# Designing a minibinder against a Rhodococcus anti-sigma factor antagonist

The target is an anti-sigma factor antagonist from Rhodococcus.

Target sequence: MKPTRTPRCVNPPTAPRLYATRETPSPDRGLRMVVEVAQTVDATVGRITGDIDVLAAPSFALALAHLTDGGSPSRIIVDMTTVDFVGTSGLSVLSEFAETARRQHITWALAGSRAVLRPLEATGLAAMIPICSTVSAAFDKVEKIAHT

Starting binder sequence: MSKEEREGLEELIRLQKEAKEKLKEYKKLVKEAVAKGTGADAATVQRRENVLNGAIDMYEGAKKYDVKAQRELLKIQLESVNKNIEKAKRFLAR

This is the structural model for those sequences.
């Protein structure tokens, strides 16, 4: 079973590597949010940096959708530990992703900064999202689920 | 209807008023920071604008949640805005 498309990168099973696969914002468009994707033997890691406001929300939704793309490992880590702000538009995107992951039986965890976790707790979304405060804990969480 | 419900609603109204006032103050400071900034300050100024846009998103988007969640979201928004008002004042004092 092999990918027949031209994926961003098909890496051998090795230690995680960080690479930037982005639609580069042009100099004429300000940078608001940066997304980096890493494929590992244990999980697909999507690292989001910056601010998630109403303007970034569509790009954020696309970035999350891409983490489920292409038949890679069904374990997903959403690393938002370097996100400085998330507005309610970003919360809505996370809510929709959580429902999709539930329906598709995707094993995942979200590592969040305080700026991410507080709104998730305030809205009750933390009950639907496997949250933690570090990427290491997120890996542990998805590994534990996979061994049950 | 209940005393607890009425008190929660009064607190929400107070938070909404305070959040709106702080957004007005921060918006003014961001406009001043944009005017003062040079090319070397571009990333810093952009971050101030991003925080302002996020705070507006939180203020408006919080209205879609129930009273308890909205109060908590507005407290979060106020903490962020107040912190960044201080950062903007320091930038302008340079």
């Amino acid at each position: 079973m092999k990918p027949t498309r031209t994926p961003r990168c098909v890496n051998p099973p090795t230690a995680p590597r960080l690479y930037a696969t982005r639609e580069t914002p042009s100099p004429d468009r300000g940078l608001r949010m940066v997304v980096e994707v890493a494929q590992t033997v244990d999980a697909t890691v999507g690292r989001i940096t910056g601010d998630i406001d109403v303007l970034a929300a569509p790009s954020f939704a696309l970035a999350l959708a891409h983490l489920t793309d292409g038949g890679s490992p069904s374990r997903i880590i959403v690393d938002m530990t370097t996100v400085d702000f998330v507005g309610t538009s970003g919360l809505s995107v996370l809510s929709e992703f959580a429902e999709t992951a539930r329906r598709q039986h995707i094993t995942w965890a979200l590592a969040g900064s305080r700026a991410v976790l507080r709104p998730l707790e305030a809205t009750g979304l933390a009950a639907m999202i496997p949250i933690c405060s570090t990427v290491s804990a997120a890996f542990d969480k998805v590994e534990k689920i996979a061994h049950t | 209807m209940s005393k607890e419900e009425r008190e929660g609603l009064e607190e929400l109204i107070r938070l909404q008023k305070e959040a709106k006032e702080k957004l007005k103050e921060y918006k003014k400071l961001v406009k001043e920071a944009v005017a003062k900034g040079t090319g070397a300050d571009a990333a810093t100024v952009q971050r101030r604008e991003n925080v302002l846009n996020g705070a507006i998103d939180m203020y408006e988007g919080a209205k879609k949640y129930d009273v308890k969640a909205q109060r908590e979201l507005l407290k979060i928004q106020l903490e962020s805005v107040n912190k960044n008002i201080e950062k903007a004042k320091r930038f302008l004092a340079r």

All structures and outcomes described here are computed predictions, and none has been verified by measurement.

## Binder helix 2 and the target's Gly87 to Ser89

Step 1 makes the swaps D57Y and E79D, and binding to the target is predicted to be severely impaired. In the starting design, binder Asp57 packs against target Gly87 and hydrogen-bonds to Thr88 and Ser89, while binder Glu79 forms a salt bridge with target Arg118. The variant has no reliable bound structure. Target Thr88 and Ser89 begin a helix, where exposed backbone NH groups generally suit a small carboxylate better than an aromatic ring.

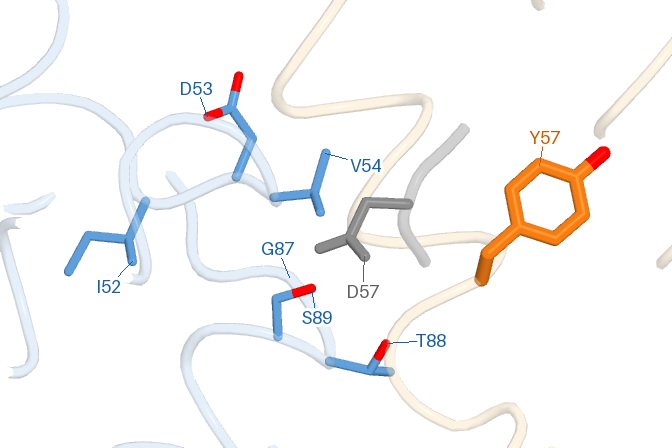
D57Y laid onto the earlier pose near target Gly87, Thr88 and Ser89, with the old side chain gray, the new one orange and target residues blue. In every panel, a dashed line is a polar contact in that particular model; only those that persist from model to model count as bonds in the text.

In step 2, D57R with A62Y and I76M likely loses heavily on binding against the running best, still the starting design. Binder Ala62 grazes target Thr88, and binder Ile76 rests on target Arg118 and Pro119. The variant cannot be placed with confidence. Arginine reverses the charge at binder position 57 and tyrosine adds bulk nearby, so either could disrupt that site.

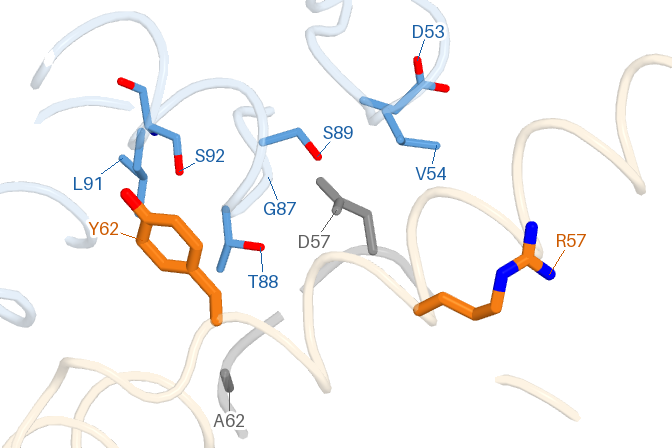
D57R and A62Y laid onto the earlier pose near target Gly87, Thr88, Ser89 and Ser92.

Step 3, combining R47Y, D57I and Y65W, is likely very detrimental to binding relative to the running best. It replaces binder Arg47, which pairs with target Asp84, and binder Tyr65, which lies against target Thr123. No dependable complex emerges. Tyrosine cannot form a salt bridge, and isoleucine's side chain cannot accept Asp57's hydrogen bonds.

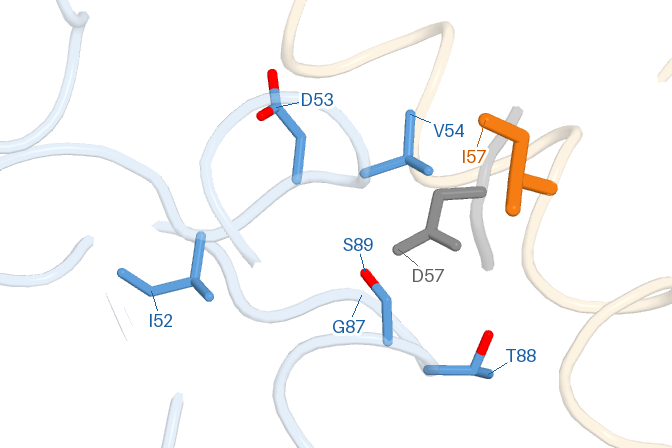
D57I beside target Gly87, Thr88 and Ser89.

## Binder helix 1 and the flanks of helix 2

Step 4 introduces K17E and A40E, and in silico the variant's affinity improves over the running best. Binder position 17 is in helix 1 and position 40 in a loop. Neither touches the target steadily before or after, so contacts do not explain the gain. Both swaps are carried forward in the new running best.

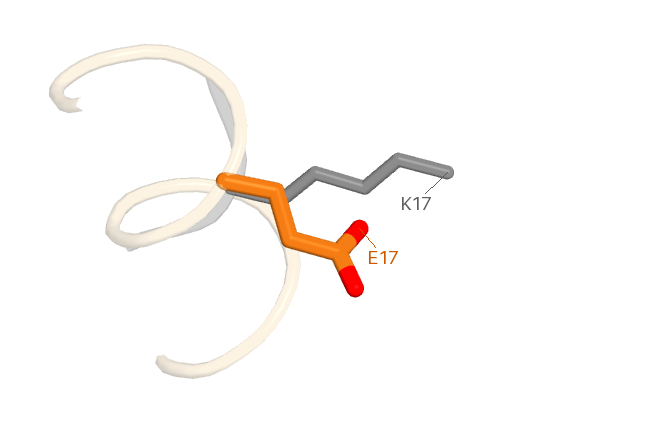
K17E, with no target residue close enough to be drawn.

Under step 5's R47K, A55F and D57N, modelled binding is badly impaired. In the running best, binder Arg47 bridges both target Asp51 and Asp84, and binder Ala55 brushes target Phe85. The variant's placement is uncertain. Two of these swaps look conservative, but lysine lacks arginine's forked head and asparagine lacks aspartate's charge, either of which may matter here.

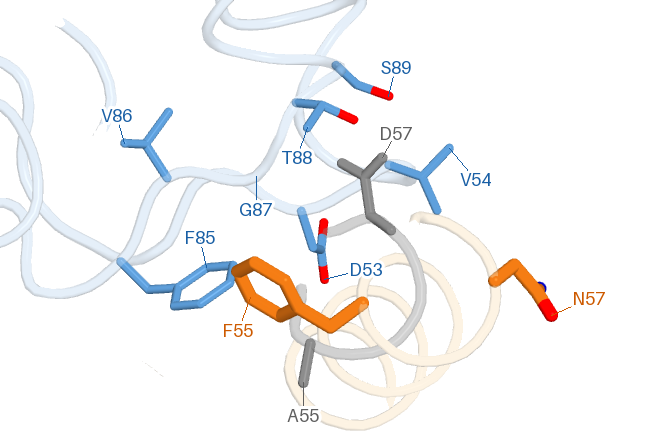
D57N and A55F laid onto the earlier pose near target Phe85, Gly87, Thr88 and Ser89.

In step 6, Q46K with N53G likely loses on binding to the running best. Binder Gln46 has no steady partner, and the lysine replacing it only skims target Asp28 and Arg29. Binder Asn53 packs on target Asp53, which glycine hardly reaches, and binder Arg47 stops packing on target Asp51. Thinner packing and glycine's tendency to loosen helices may both contribute.

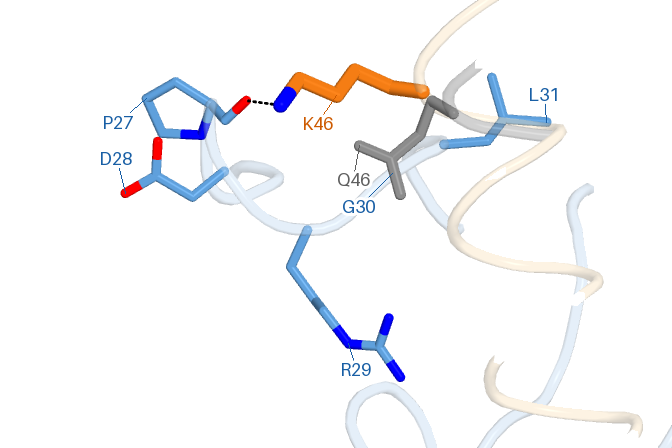
Q46K near target Asp28, Arg29 and Gly30.

## Binder helix 3 and the target's Arg118 to Thr123

Step 7's E49K, N53W and I76N are likely, relative to the running best, highly detrimental to binding. Binder position 49 stays clear of the target. Binder Trp53 keeps the contact with target Asp53 and adds Leu55, and binder Met58 gains target Gly87. However, binder Asn76 only grazes target Ala115, Arg118 and Pro119, and binder Arg47 loses its packing on target Asp51. The added contacts apparently do not offset these losses.

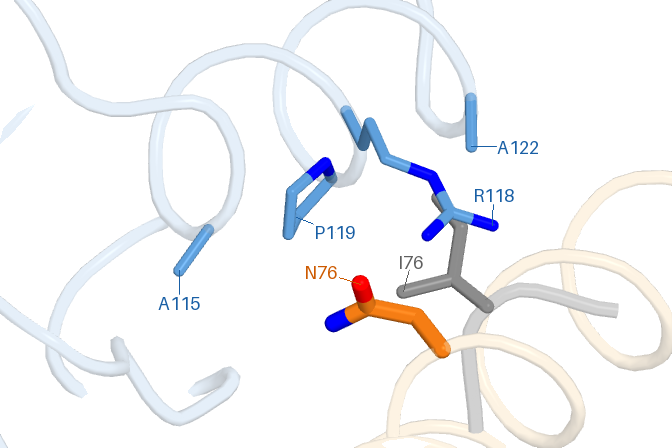
I76N beside target Ala115, Arg118 and Pro119.

With N53H and I76D in step 8, computed affinity declines sharply relative to the running best, and no credible pose remains. A negative charge at binder position 76 might seem a good match for target Arg118. Yet isoleucine there covers target Pro119 as well, which suggests a need for nonpolar surface, although N53H could share the blame.

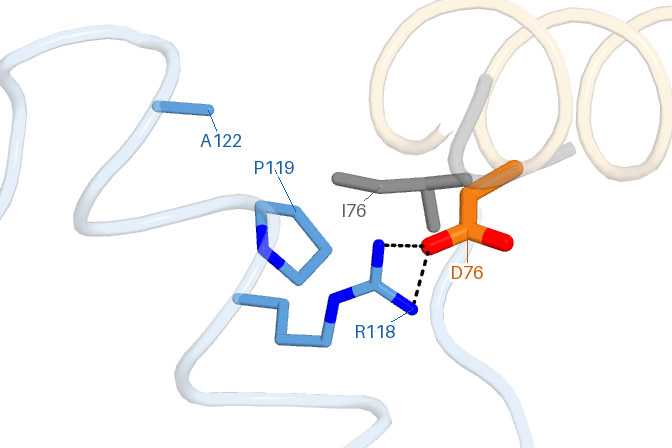
I76D beside target Arg118, Pro119 and Ala122.

In step 9, binding under G61T, E72D and E79S is expected to be greatly impaired. Binder Gly61 sits at the edge of target Thr88, and binder Glu72 lightly touches target Ala122. The new complex is too uncertain to interpret. Threonine may crowd the space glycine leaves, and serine cannot keep Glu79's salt bridge to target Arg118.

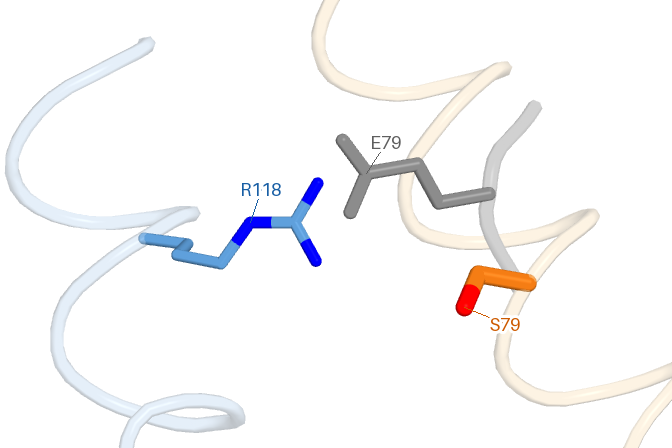
E79S beside target Arg118.

In step 10, R47W with A69Y and E72M likely loses by a wide margin on binding against the running best. Binder Ala69 and Glu72 both just reach target Ala122, and enlarging a residue there need not produce packing. No convincing pose is found. Tryptophan also removes the positive charge that binder Arg47 offers target Asp51 and Asp84.

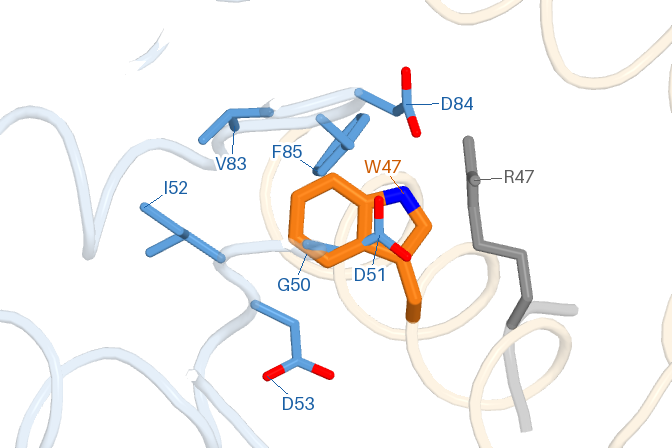
R47W laid onto the earlier pose near target Asp51, Asp84 and Phe85.

## The central face and its borders

Step 11's Q46K, D57E and S80D are likely very harmful to binding compared with the running best, leaving no trustworthy complex. Glutamate keeps binder Asp57's charge but adds a carbon, which may misalign the hydrogen bonds to target Thr88 and Ser89. Binder Ser80 packs on target Phe85, an unpromising neighbor for aspartate.

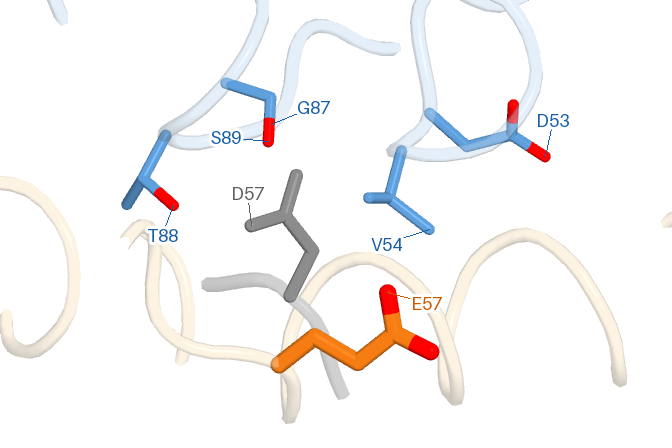
D57E beside target Gly87, Thr88 and Ser89.

Step 12 brings K28E, Q46R and G54W, and in silico affinity falls far below that of the running best. Binder Lys28, in helix 1, and Gln46 have no steady target contacts, while binder Gly54 lightly touches target Asp53, Phe85 and Gly87. Without a reliable structure for the variant, the loss cannot be traced to one swap.

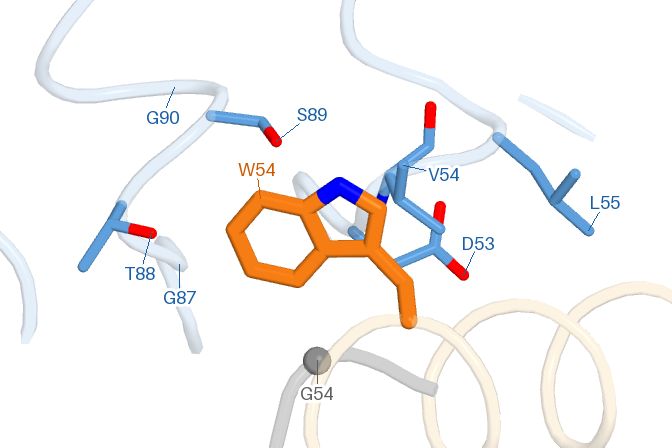
G54W laid onto the earlier pose near target Asp53, Val54 and Gly87.

Under R47H and Y65Q in step 13, predicted binding is severely impaired, and the binder finds no well-defined position. Histidine is shorter than arginine and mostly uncharged, a poor substitute between target Asp51 and Asp84. Glutamine removes the ring that binder Tyr65 lays on target Thr123.

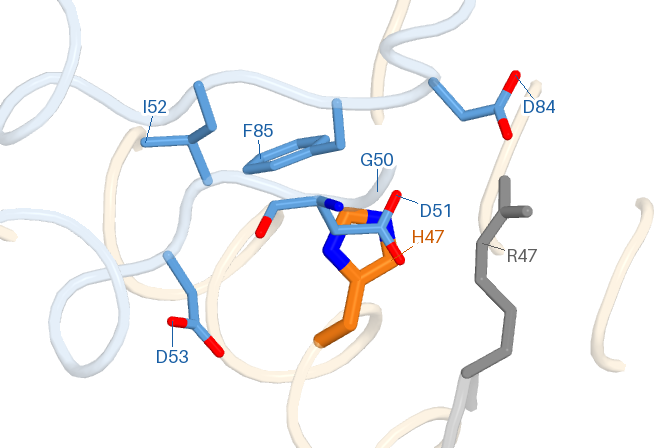
R47H laid onto the earlier pose near target Asp51, Asp84 and Phe85.

In step 14, Q46K with Y65N likely loses badly on binding against the running best, again without a dependable pose. The same lysine allowed a defined complex in step 6. Suspicion therefore falls on the loss of binder Tyr65's packing against target Thr123, though this swap is not tested alone.

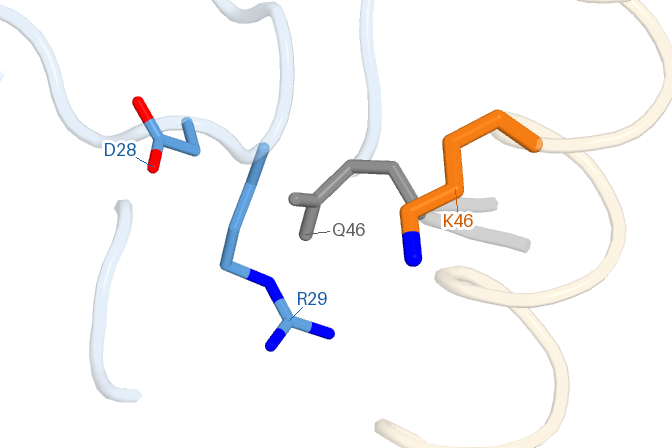
Q46K near target Asp28 and Arg29.

Step 15's E4K, E10K and G54W are likely, relative to the running best, beneficial for binding the target. Binder positions 4 and 10, in helix 1, have no steady contact before or after. Where binder Gly54 made only glancing contacts, Trp54 packs on target Phe85 and Val86 and hydrogen-bonds to the Val86 backbone. Binder Gln46 now packs on target Gly30 and bonds to its backbone, and binder Met58 shifts from target Phe85 to Gly87.

Tryptophan's broad ring and hydrogen-bond donor plausibly suit this loop. However, the same swap appears in step 12, so its value seems to depend on the accompanying changes, perhaps on keeping Gln46. All three swaps enter the running best.

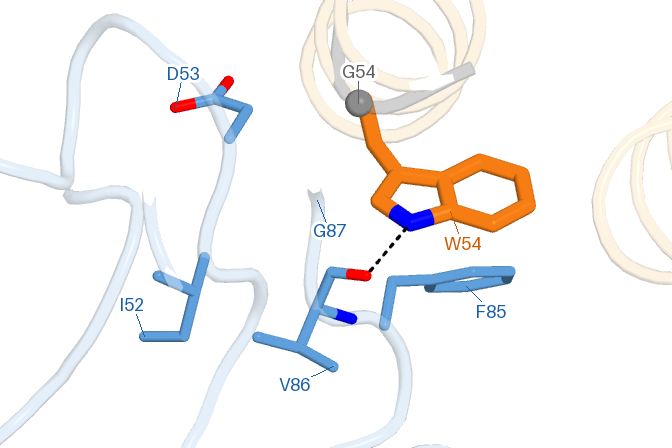
G54W beside target Phe85, Val86 and Gly87.

With A69Y and E79A in step 16, computed affinity drops steeply from the running best, and the pose becomes unreliable. Alanine removes binder Glu79's salt bridge to target Arg118, while tyrosine at binder position 69 may be too large beside target Ala122.

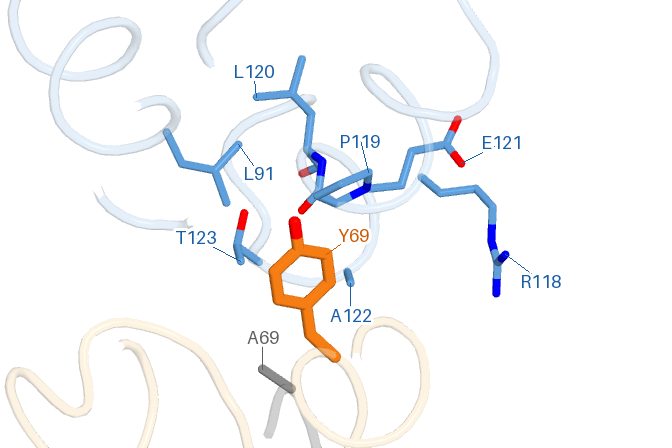
A69Y laid onto the earlier pose near target Pro119, Ala122 and Thr123.

## The target's Asp51 and Asp84

In step 17, binding under R47L, N50A and M58I is predicted to be heavily impaired. Beforehand, binder Arg47 engages target Asp51, Asp84 and Phe85, binder Asn50 packs on target Arg32 and Asp51, and binder Met58 on target Gly87. None of the replacements holds a steady contact.

The binder shifts: its Asn53 gains target Val54 and Leu55, and its Lys64 bonds to target Ser92. It loses the hydrogen bonds from Gln46 and Trp54, along with Val51's packing on target Phe85. The replaced residues probably help hold helix 2 in register.

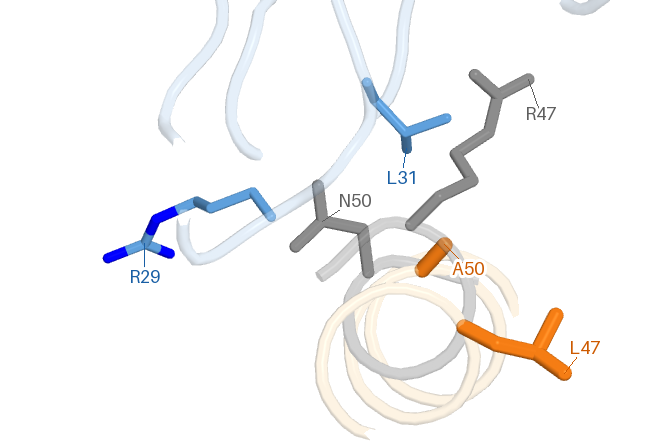
R47L and N50A, with the old binder laid onto the new pose, near target Arg29 and Leu31.

In step 18, R47H with N50R and S80M likely loses on binding against the running best. Binder His47 has no steady contact, but binder Arg50 takes over a salt bridge to target Asp51. Binder Met80 packs on target Phe85, which serine only brushed in the running best, and binder Glu72 settles on target Ala122. Meanwhile, binder Gln46 lets go of target Gly30, and binder Asn53 of target Asp53. Moving the arginine seems to recover only part of its role.

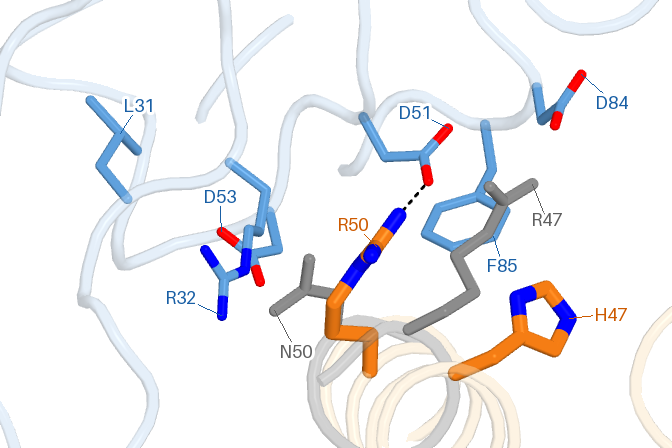
N50R and R47H near target Arg32, Asp51 and Asp84.

## The interface as a whole

The best design overall comes from step 15 and carries E4K, E10K, K17E, A40E and G54W. It is predicted to bind far better than the starting design, with a confidently modelled interface.

Final binder sequence: MSKKEREGLKELIRLQEEAKEKLKEYKKLVKEAVAKGTGEDAATVQRRENVLNWAIDMYEGAKKYDVKAQRELLKIQLESVNKNIEKAKRFLAR

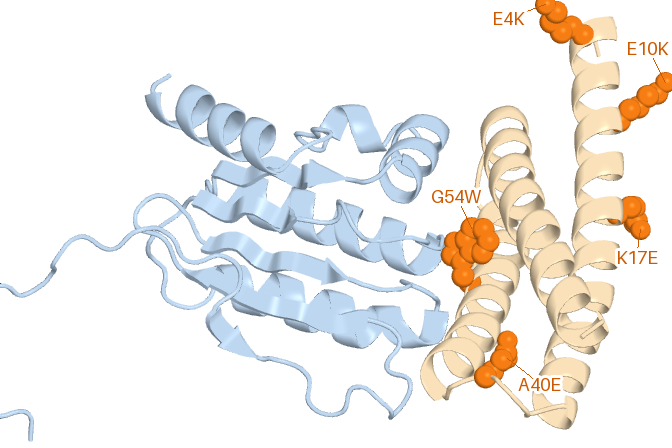
The final complex, with the target pale blue, the binder pale orange and the side chains that differ from the start as orange spheres.

Because every step combines swaps, the preferences of single positions are inferences. On helix 2, the predictions favor a short carboxylate, Asp57, at the target helix beginning with Thr88 and Ser89, and a long cation, Arg47, spanning target Asp51 and Asp84. Binder Trp54 and Val51 supply nonpolar surface for target Phe85, with Trp54 also bonding to the Val86 backbone and Met58 covering Gly87. Binder Gln46, Asn50 and Asn53 provide polar side chains along the target loops at Gly30, Arg32, Asp51 and Asp53.

At the target's Arg118 to Thr123 helix, the predictions favor an aromatic Tyr65, aliphatic Leu73 and Ile76, and a Glu79 long enough to reach target Arg118.

They disfavor combinations that replace binder Asp57 or Arg47, even conservatively, that shorten Glu79, that put small polar groups at binder positions 65 or 76, or that add bulk at binder positions 55, 61, 62 or 69.